Designing a nanobody against a polymerase beta nucleotidyltransferase domain

The target is a polymerase beta nucleotidyltransferase domain-containing protein from Bacteroidota, possibly just one domain of it: MKELRLDIKPRAHITRYVFGSAVYSDTPSDIDVAIIYDRQYVSVEDAIAYRRALVNEMRVLNSMMIDAILLSMEEEMEMAFLENAKYLAF

The starting nanobody, numbered sequentially along its chain: QVQLQESGGGLVQPGGSLRLSCAASGSISKHNVMGWYRQTPGNQRELVATINVYGSEVYADSLKGRFTISRENAENTVYLQMNSLKPEDTAIYYCKYKDLLRPPDGDKYWGQGTQVTVSS

This is the structural model for those sequences.
């Protein structure tokens, strides 16, 4: 499992997960992140800004490519993106 | 830009089967979701099924067991196998592609729709 470095703290109504090869490899070629937000409390604009800041910081601190998906809670219900994926909250 | 090519609709008797296909081409992202929605006149589009690049599937509860979504990643093509069709399944079926790496206001693409008609 890849250990991830970041300083950005968790935010109320936003949940973030690592998935893909970083979950089961110590040497992944990139880091896949899923960001799920509750649009009742977090605007789309704020969620986009949060994703941008997270990606920028993680890229620098880990020296790796970061691919971040962004889904509202309602969109995740329609897509079940994490339901069958191996993922870890961080 | 992503283009979607749908096929497989048509007229079928109750109890019959149809298989829809949707091929995506263009700038295909590493992380995407494809799926099917359907619409009857005067109603909003409703979820039928979705499938992501890792094979995770979602179905509308009422369709579970009769419809099966599948995906061939090498060709960016999704299929919807529809079995035991009923007259209430009559609708226009739309393929949807969502690029999970783009901002929300430019990340969705829809097909032109294909008519499925189940004769009563």
């Amino acid at each position: 499992m890849k250990e991830l470095r970041l300083d950005i703290k968790p935010r109320a109504h936003i949940t973030r997960y690592v998935f893909g090869s970083a979950v089961y490899s110590d040497t992944p070629s990139d880091i896949d992140v899923a960001i799920i937000y509750d649009r009742q409390y977090v605007s789309v604009e704020d969620a986009i800004a949060y994703r941008r800041a997270l990606v920028n910081e993680m890229r620098v601190l880990n020296s790796m490519m970061i691919d971040a998906i962004l889904l509202s809670m309602e969109e995740e219900m329609e897509m079940a993106f994490l339901e069958n994926a191996k993922y870890l909250a961080f | 830009q992503v283009q979607l090519q749908e096929s497989g609709g048509g007229l079928v008797q109750p109890g019959g089967s149809l298989r829809l296909s949707c091929a995506a081409s263009g700038s295909i992202s590493k992380h995407n979701v494809m799926g099917w929605y359907r619409q009857t006149p005067g109603n909003q589009r409703e979820l039928v099924a979705t499938i992501n690049v890792y094979g995770s599937e979602v179905y509308a509860d009422s369709l579970k067991g009769r419809f099966t979504i599948s995906r061939e990643n090498a060709e960016n093509t999704v299929y919807l196998q529809m079995n035991s069709l009923k007259p209430e399944d009559t609708a226009i079926y739309y393929c949807k592609y969502k690029d999970l790496l783009r901002p929300p206001d430019g990340d969705k693409y829809w097909g032109q729709g294909t008519q499925v008609t189940v004769s009563s």

Every structure and binding outcome here comes from prediction, and none has been measured.

Problem: Could His31 to Lys, Tyr54 to Gly and Pro103 to Leu give the binder a tighter predicted hold on the target?

Solution: No, the predicted hold is looser than that of the reference, the best design so far, which here is the starting nanobody. In the reference, His31 in CDR1 rests on target Phe19 and Ile69 and hydrogen bonds to Asp32. Tyr54 in CDR2 lies against target Phe19 and Phe81, while Pro103 in CDR3 grazes Ile48 and Arg51. The mutant cannot be placed reliably, and no single substitution can be blamed.

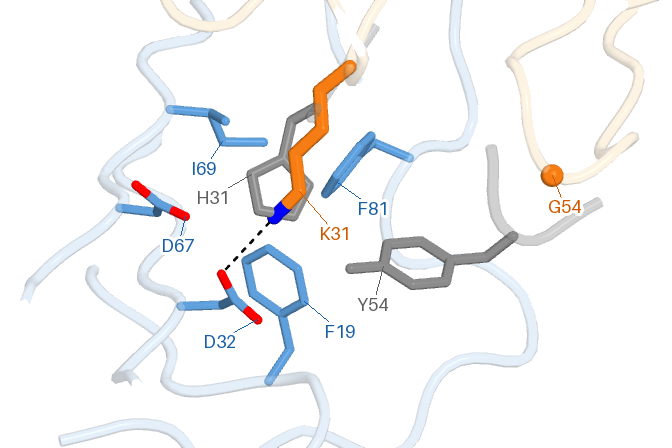
His31 to Lys and Tyr54 to Gly near target Phe19, Asp32 and Phe81, with old side chains gray, new ones orange and target residues blue. Each close-up shows one of several predicted models, with close polar atoms joined by dashes; the text counts only contacts that most of the models share.

Problem: Do Ser56 to Gly, Glu57 to Leu and Leu100 to Ile tend to improve or spoil predicted binding?

Solution: They tend to spoil it, leaving the modelled position uncertain. In CDR2, Ser56 hydrogen bonds to target Asn84 and the Ala80 backbone, while Glu57 has no lasting contact. Leu100 in CDR3 nestles against target Ile69, Leu71 and Phe81. Isoleucine branches closer to the backbone and may fit less well, but the substitutions cannot be separated.

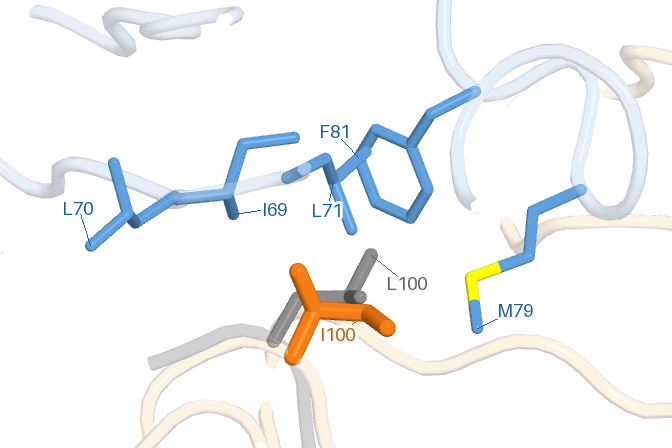
Leu100 to Ile beside target Ile69, Leu71 and Phe81.

Problem: How do Asn52 to Leu, Ser56 to Thr and Leu100 to Tyr affect predicted recognition of the target?

Solution: Predicted recognition suffers, again without a dependable model of the complex. Asn52 in CDR2 and Leu100 both touch target Phe81 in the reference, and Ser56 hydrogen bonds nearby. All three replacements are larger, so crowding is a possible cause.

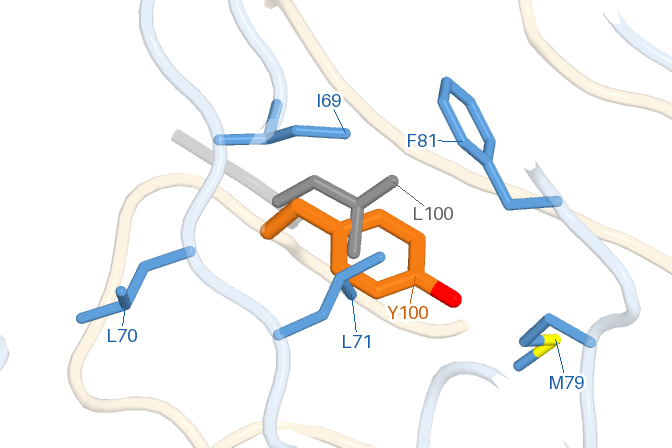
Leu100 to Tyr with target Ile69, Leu71, Met79 and Phe81.

Problem: True or false: Pro104 to Asn strengthens predicted binding.

Solution: False; predicted binding is essentially unchanged. Pro104 in CDR3 covers target Val44, Ile48 and Leu70, whereas the polar asparagine only brushes Ile48. The binder's Pro103 moves onto Leu70, which may make up for the loss.

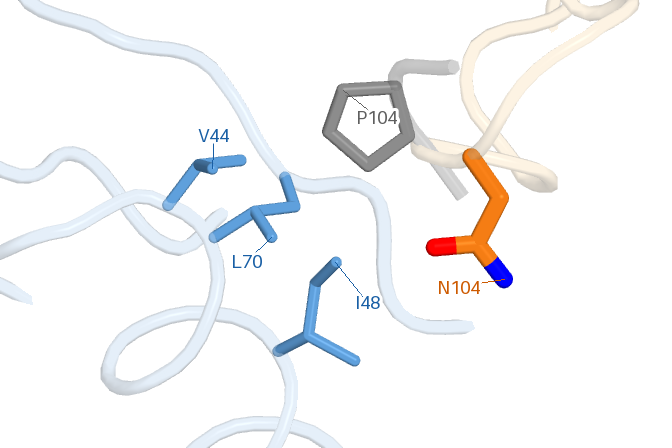
Pro104 to Asn near target Val44, Ile48 and Leu70.

Problem: Is the Lys108 to Asn mutant predicted to bind more strongly?

Solution: No, it appears comparable. Lys108 in CDR3 only just reaches target Glu75, and asparagine makes no persistent contact. The binder's Pro104 also slips off target Val44. Neither contact seems to matter much.

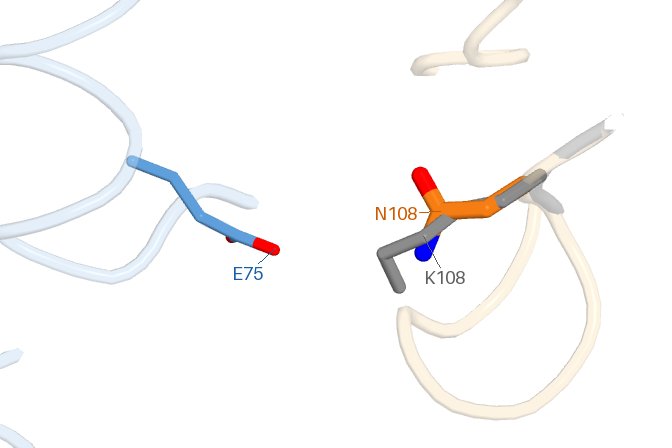
Lys108 to Asn with target Glu75.

Problem: Could Lys98 to Val give the binder a tighter predicted hold?

Solution: Yes, the predicted hold is tighter, and this mutant becomes the reference. Lys98 in CDR3 forms a salt bridge with target Glu75 and leans on Met79. Valine keeps only the Met79 contact, but the binder's Arg102 takes over the salt bridge and hydrogen bonds to the target's Leu70 backbone. Binder Lys30 also settles against target Asp67, while Pro104 leaves Val44, Ile48 and Leu70. A compact hydrophobic side chain probably suits the methionine and leaves Glu75 free for the arginine.

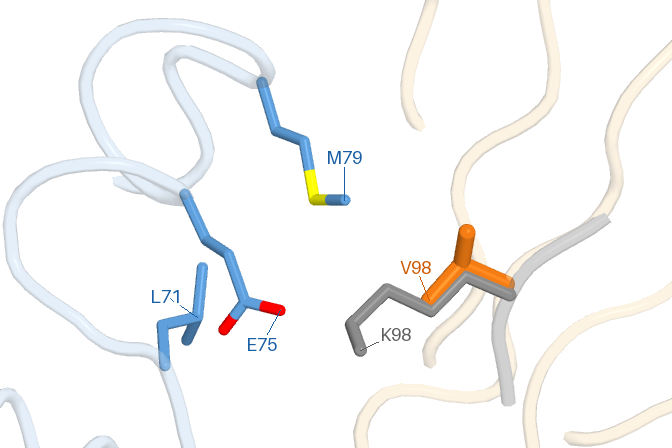
Lys98 to Val beside target Leu71, Glu75 and Met79.

Problem: Does Tyr54 to Leu tend to improve or spoil predicted binding?

Solution: It seems to do neither. Tyrosine spans target Phe19 and Phe81, while leucine reaches only Phe81. Elsewhere, binder Arg102 gains packing on target Leu70, and Lys30 loses its packing on Asp67. An aromatic ring appears optional here.

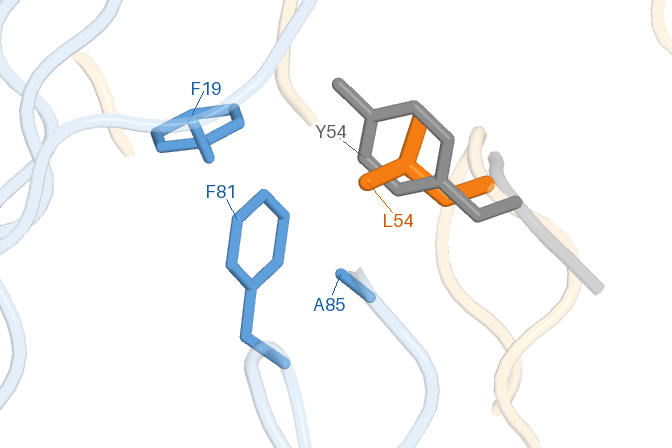
Tyr54 to Leu near target Phe19, Phe81 and Ala85.

Problem: What does Leu100 to Tyr, on its own, do to predicted recognition?

Solution: Predicted recognition suffers badly, and the mutant has no reliable placement. In the reference, Leu100 fits against target Ile69, Leu71 and Phe81, and its backbone hydrogen bonds to that of Leu70. This hydrophobic site probably cannot accommodate a long, rigid ring with a polar tip. The same substitution may explain the earlier triple mutant that contained it.

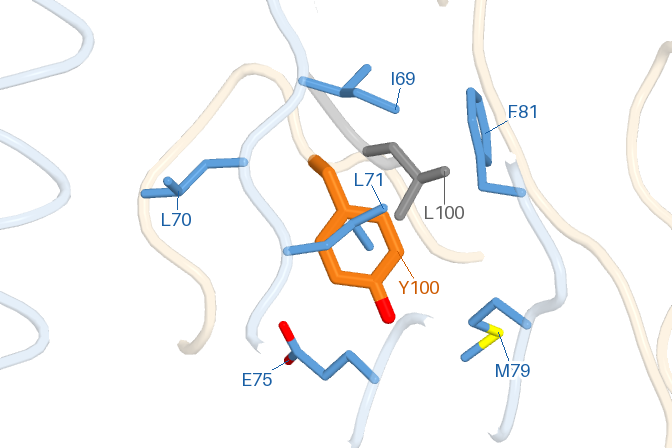
Leu100 to Tyr among target Ile69, Leu70, Leu71 and Phe81.

Problem: True or false: His31 to Lys strengthens predicted binding.

Solution: False; predicted binding stays about level. Lysine keeps the contacts with target Phe19 and Ile69 and replaces the hydrogen bond to Asp32 with a salt bridge. However, binder Lys30 loses its own bridge to Asp32 and its packing on Asp67, while Arg102 gains packing on Leu70. The two lysines seem to trade one partner, with no net benefit.

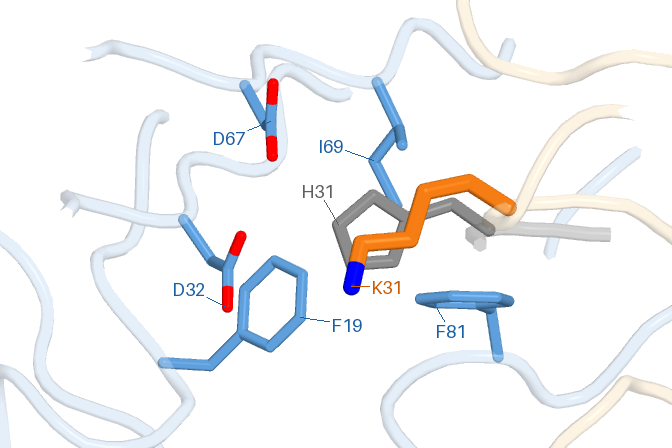
His31 to Lys with target Phe19, Asp32, Asp67 and Ile69.

Problem: Is a mutant with His31 to Met, Asn52 to Tyr and Ser56 to Leu predicted to bind more strongly?

Solution: No, it is predicted to bind much more weakly, with no clear position on the target. Methionine cannot reproduce the hydrogen bond from His31 to target Asp32. Asn52 now hydrogen bonds to the target's Ala80 backbone and touches Phe81, while Ser56 skims Ala80, Glu83 and Asn84. Bulky replacements might crowd this target loop, though the individual effects are unknown.

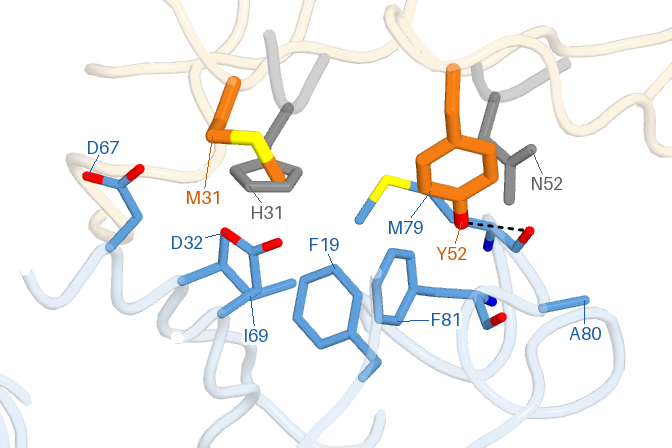
His31 to Met and Asn52 to Tyr near target Phe19, Asp32, Ala80 and Phe81.

Problem: Could Tyr54 to Val, Ser56 to Thr and Lys108 to Met tighten the predicted hold?

Solution: No, the predicted hold stays similar. Val54 gives up target Phe19 and Phe81, and binder Asn52 also loses its Phe81 contact. Thr56 skims the same residues as serine. Lys108 has a salt bridge with target Glu75 in this reference, which Met108 reduces to a glancing touch. The contacts do not explain why these losses cost so little.

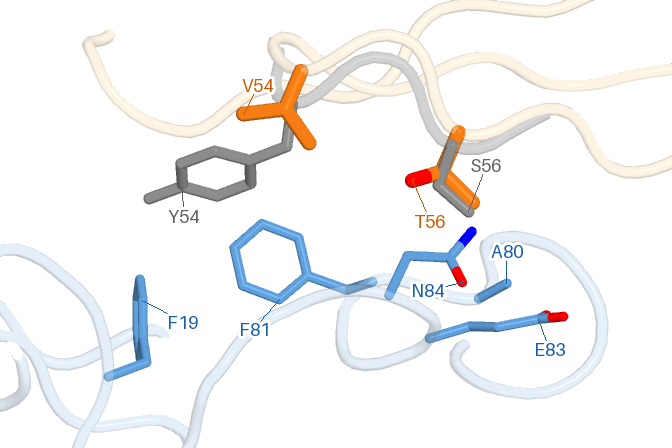
Ser56 to Thr and Tyr54 to Val near target Phe19, Ala80, Phe81 and Asn84.

Problem: Does Tyr54 to Asn tend to improve or spoil predicted binding?

Solution: It seems to do neither. Asparagine leaves target Phe19 and Phe81 and finds no steady partner. Binder His31 picks up Phe81 and Arg102 meets target Arg51, while Lys30 loses its packing on Asp67. As with leucine and valine, the interface appears to cope without the tyrosine ring.

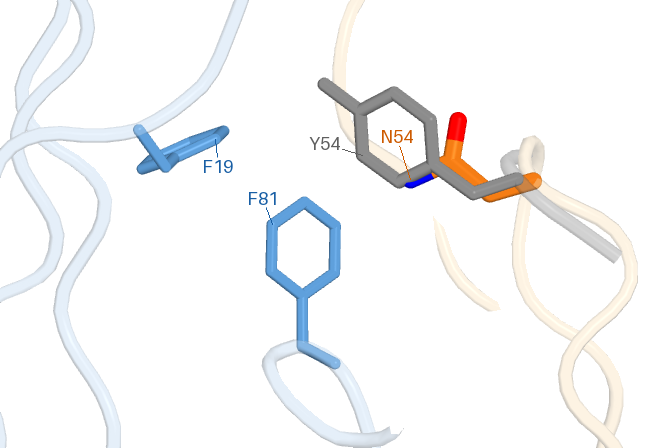
Tyr54 to Asn with target Phe19 and Phe81.

Problem: How do Asn52 to Ser, Tyr54 to Phe and Ser56 to Gly affect predicted recognition?

Solution: Predicted recognition improves, and this mutant becomes the reference. Ser52 keeps the contact with target Phe81 but drops the hydrogen bond to Ala80. Phe54 holds Phe19 and Phe81 and adds Ala85, while Gly56 lightly touches Met79 and Asn84. Binder His31 also gains Phe81. Smaller neighbours and a ring without its hydroxyl may let CDR2 settle more snugly, but the credit belongs to the set.

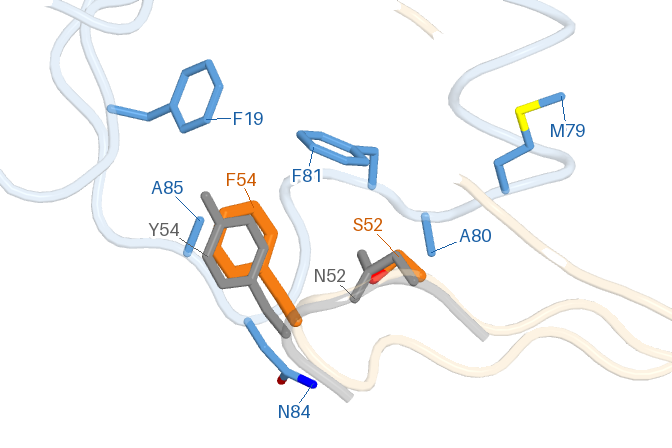
Tyr54 to Phe and Asn52 to Ser beside target Phe19, Phe81 and Ala85.

Problem: True or false: Arg102 to Glu strengthens predicted binding.

Solution: False; predicted binding gets weaker. Arg102 pairs with target Glu75 and hydrogen bonds to the Leu70 backbone, and glutamate does neither. Binder Leu100 and Leu101 also lose their backbone hydrogen bonds to target Leu70 and Arg51, respectively, although Pro104 regains Ile48. A negative charge near Glu75 probably unsettles this stretch of CDR3.

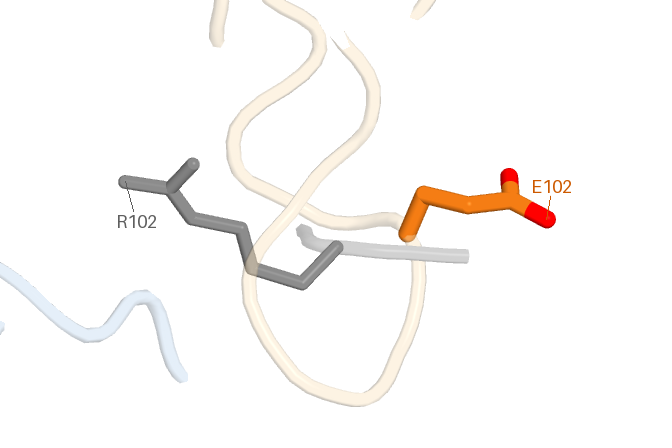
Arg102 to Glu, with the old binder laid onto the new pose and no target residue near enough to draw.

Problem: Is a mutant with Ser52 to Thr, Gly55 to Ala and Leu100 to Arg predicted to bind more strongly?

Solution: No, it is predicted to bind far more weakly and cannot be positioned with confidence. In the reference, Ser52 touches target Phe81, Gly55 in CDR2 has no regular contact, and Leu100 occupies the Ile69, Leu71 and Phe81 site. Placing a charge in that hydrophobic site is the likeliest problem, though the other substitutions may contribute.

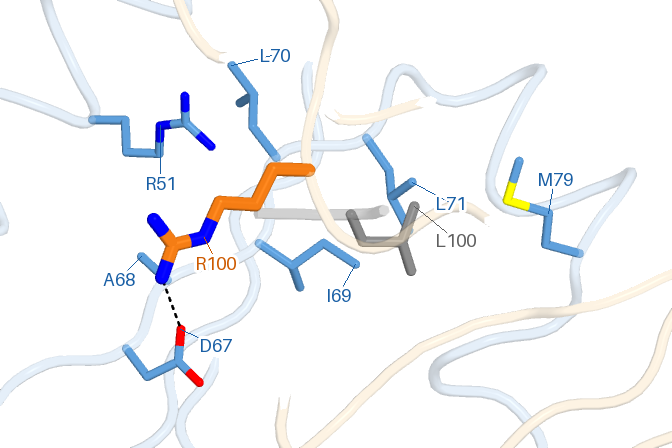
Leu100 to Arg near target Arg51, Asp67, Ile69 and Leu71.

Problem: Could Arg102 to Asp give the binder a tighter predicted hold?

Solution: No, the predicted hold is much looser. Aspartate loses the links to target Glu75 and Leu70 and merely grazes Arg51. Both acidic replacements thus fare poorly, consistent with repulsion from Glu75, but the contacts do not show why the shorter one costs more.

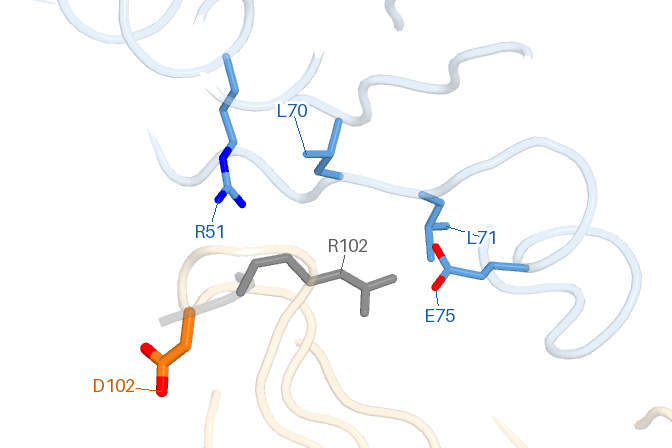
Arg102 to Asp with target Arg51, Leu70, Leu71 and Glu75.

Problem: Does Asp105 to Gly tend to improve or spoil predicted binding?

Solution: It tends to improve it, and this mutant becomes the reference. Asp105 in CDR3 has no stable contact, whereas glycine forms a backbone hydrogen bond with the backbone of target Leu70, a bond that Leu100 gives up. Binder Pro103 gains packing on target Arg51, Pro104 on Val44 and His31 on Asp32, while Leu101 lets go of Arg51 and Ile69. Glycine's flexibility, along with one less negative charge facing an acidic target, may allow a better loop fit.

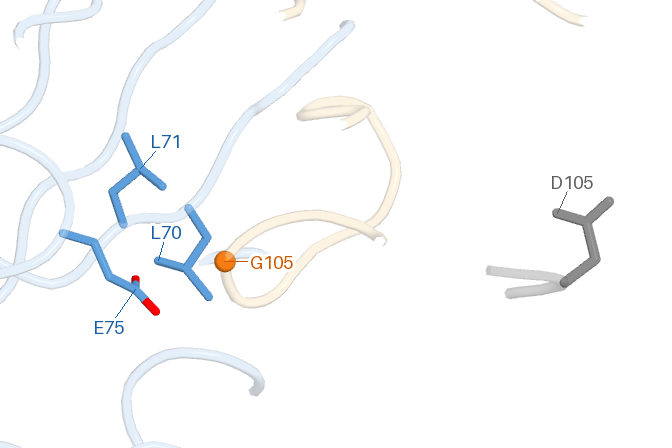
Asp105 to Gly near target Leu70, Leu71 and Glu75, with the old binder laid onto the new pose.

The best design overall carries Asn52 to Ser, Tyr54 to Phe, Ser56 to Gly, Lys98 to Val and Asp105 to Gly. It is predicted to bind far better than the starting nanobody, with a confidently modelled interface.

Its sequence is: QVQLQESGGGLVQPGGSLRLSCAASGSISKHNVMGWYRQTPGNQRELVATISVFGGEVYADSLKGRFTISRENAENTVYLQMNSLKPEDTAIYYCKYVDLLRPPGGDKYWGQGTQVTVSS

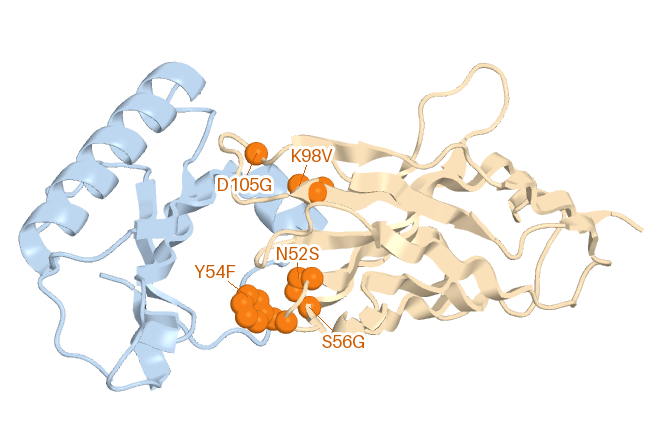
The whole final complex, with the target pale blue, the binder pale orange and side chains that differ from the start as orange spheres.

The predictions favor a binder that covers the target's hydrophobic patch with closely fitting side chains. Leucine at binder position 100 sits against target Ile69, Leu71, Met79 and Phe81, and every mutant that replaces it fares worse, although only tyrosine is tested alone. Valine suits position 98, joining binder Val33 and Val58 around target Met79. In CDR2, the favored combination is small residues at 52 and 56 with phenylalanine at 54, though 54 tolerates several side chains. Further along CDR3, Pro103 and Pro104 cover target Arg51, Val44, Ile48 and Leu70, and glycine at 105 bonds to the Leu70 backbone.

Polar contacts border this patch. Binder Lys30 pairs with target Asp30, Asp32 and Asp67, His31 hydrogen bonds to Asp32, and Tyr37 and Thr50 hold Glu78. Arginine is favored over acidic residues at 102, even though it is not among the steady contacts in the final model. The predictions argue against negative charge at 102 or 105, against tyrosine at 100 and, less certainly, against a charge at 100 or extra bulk at 52.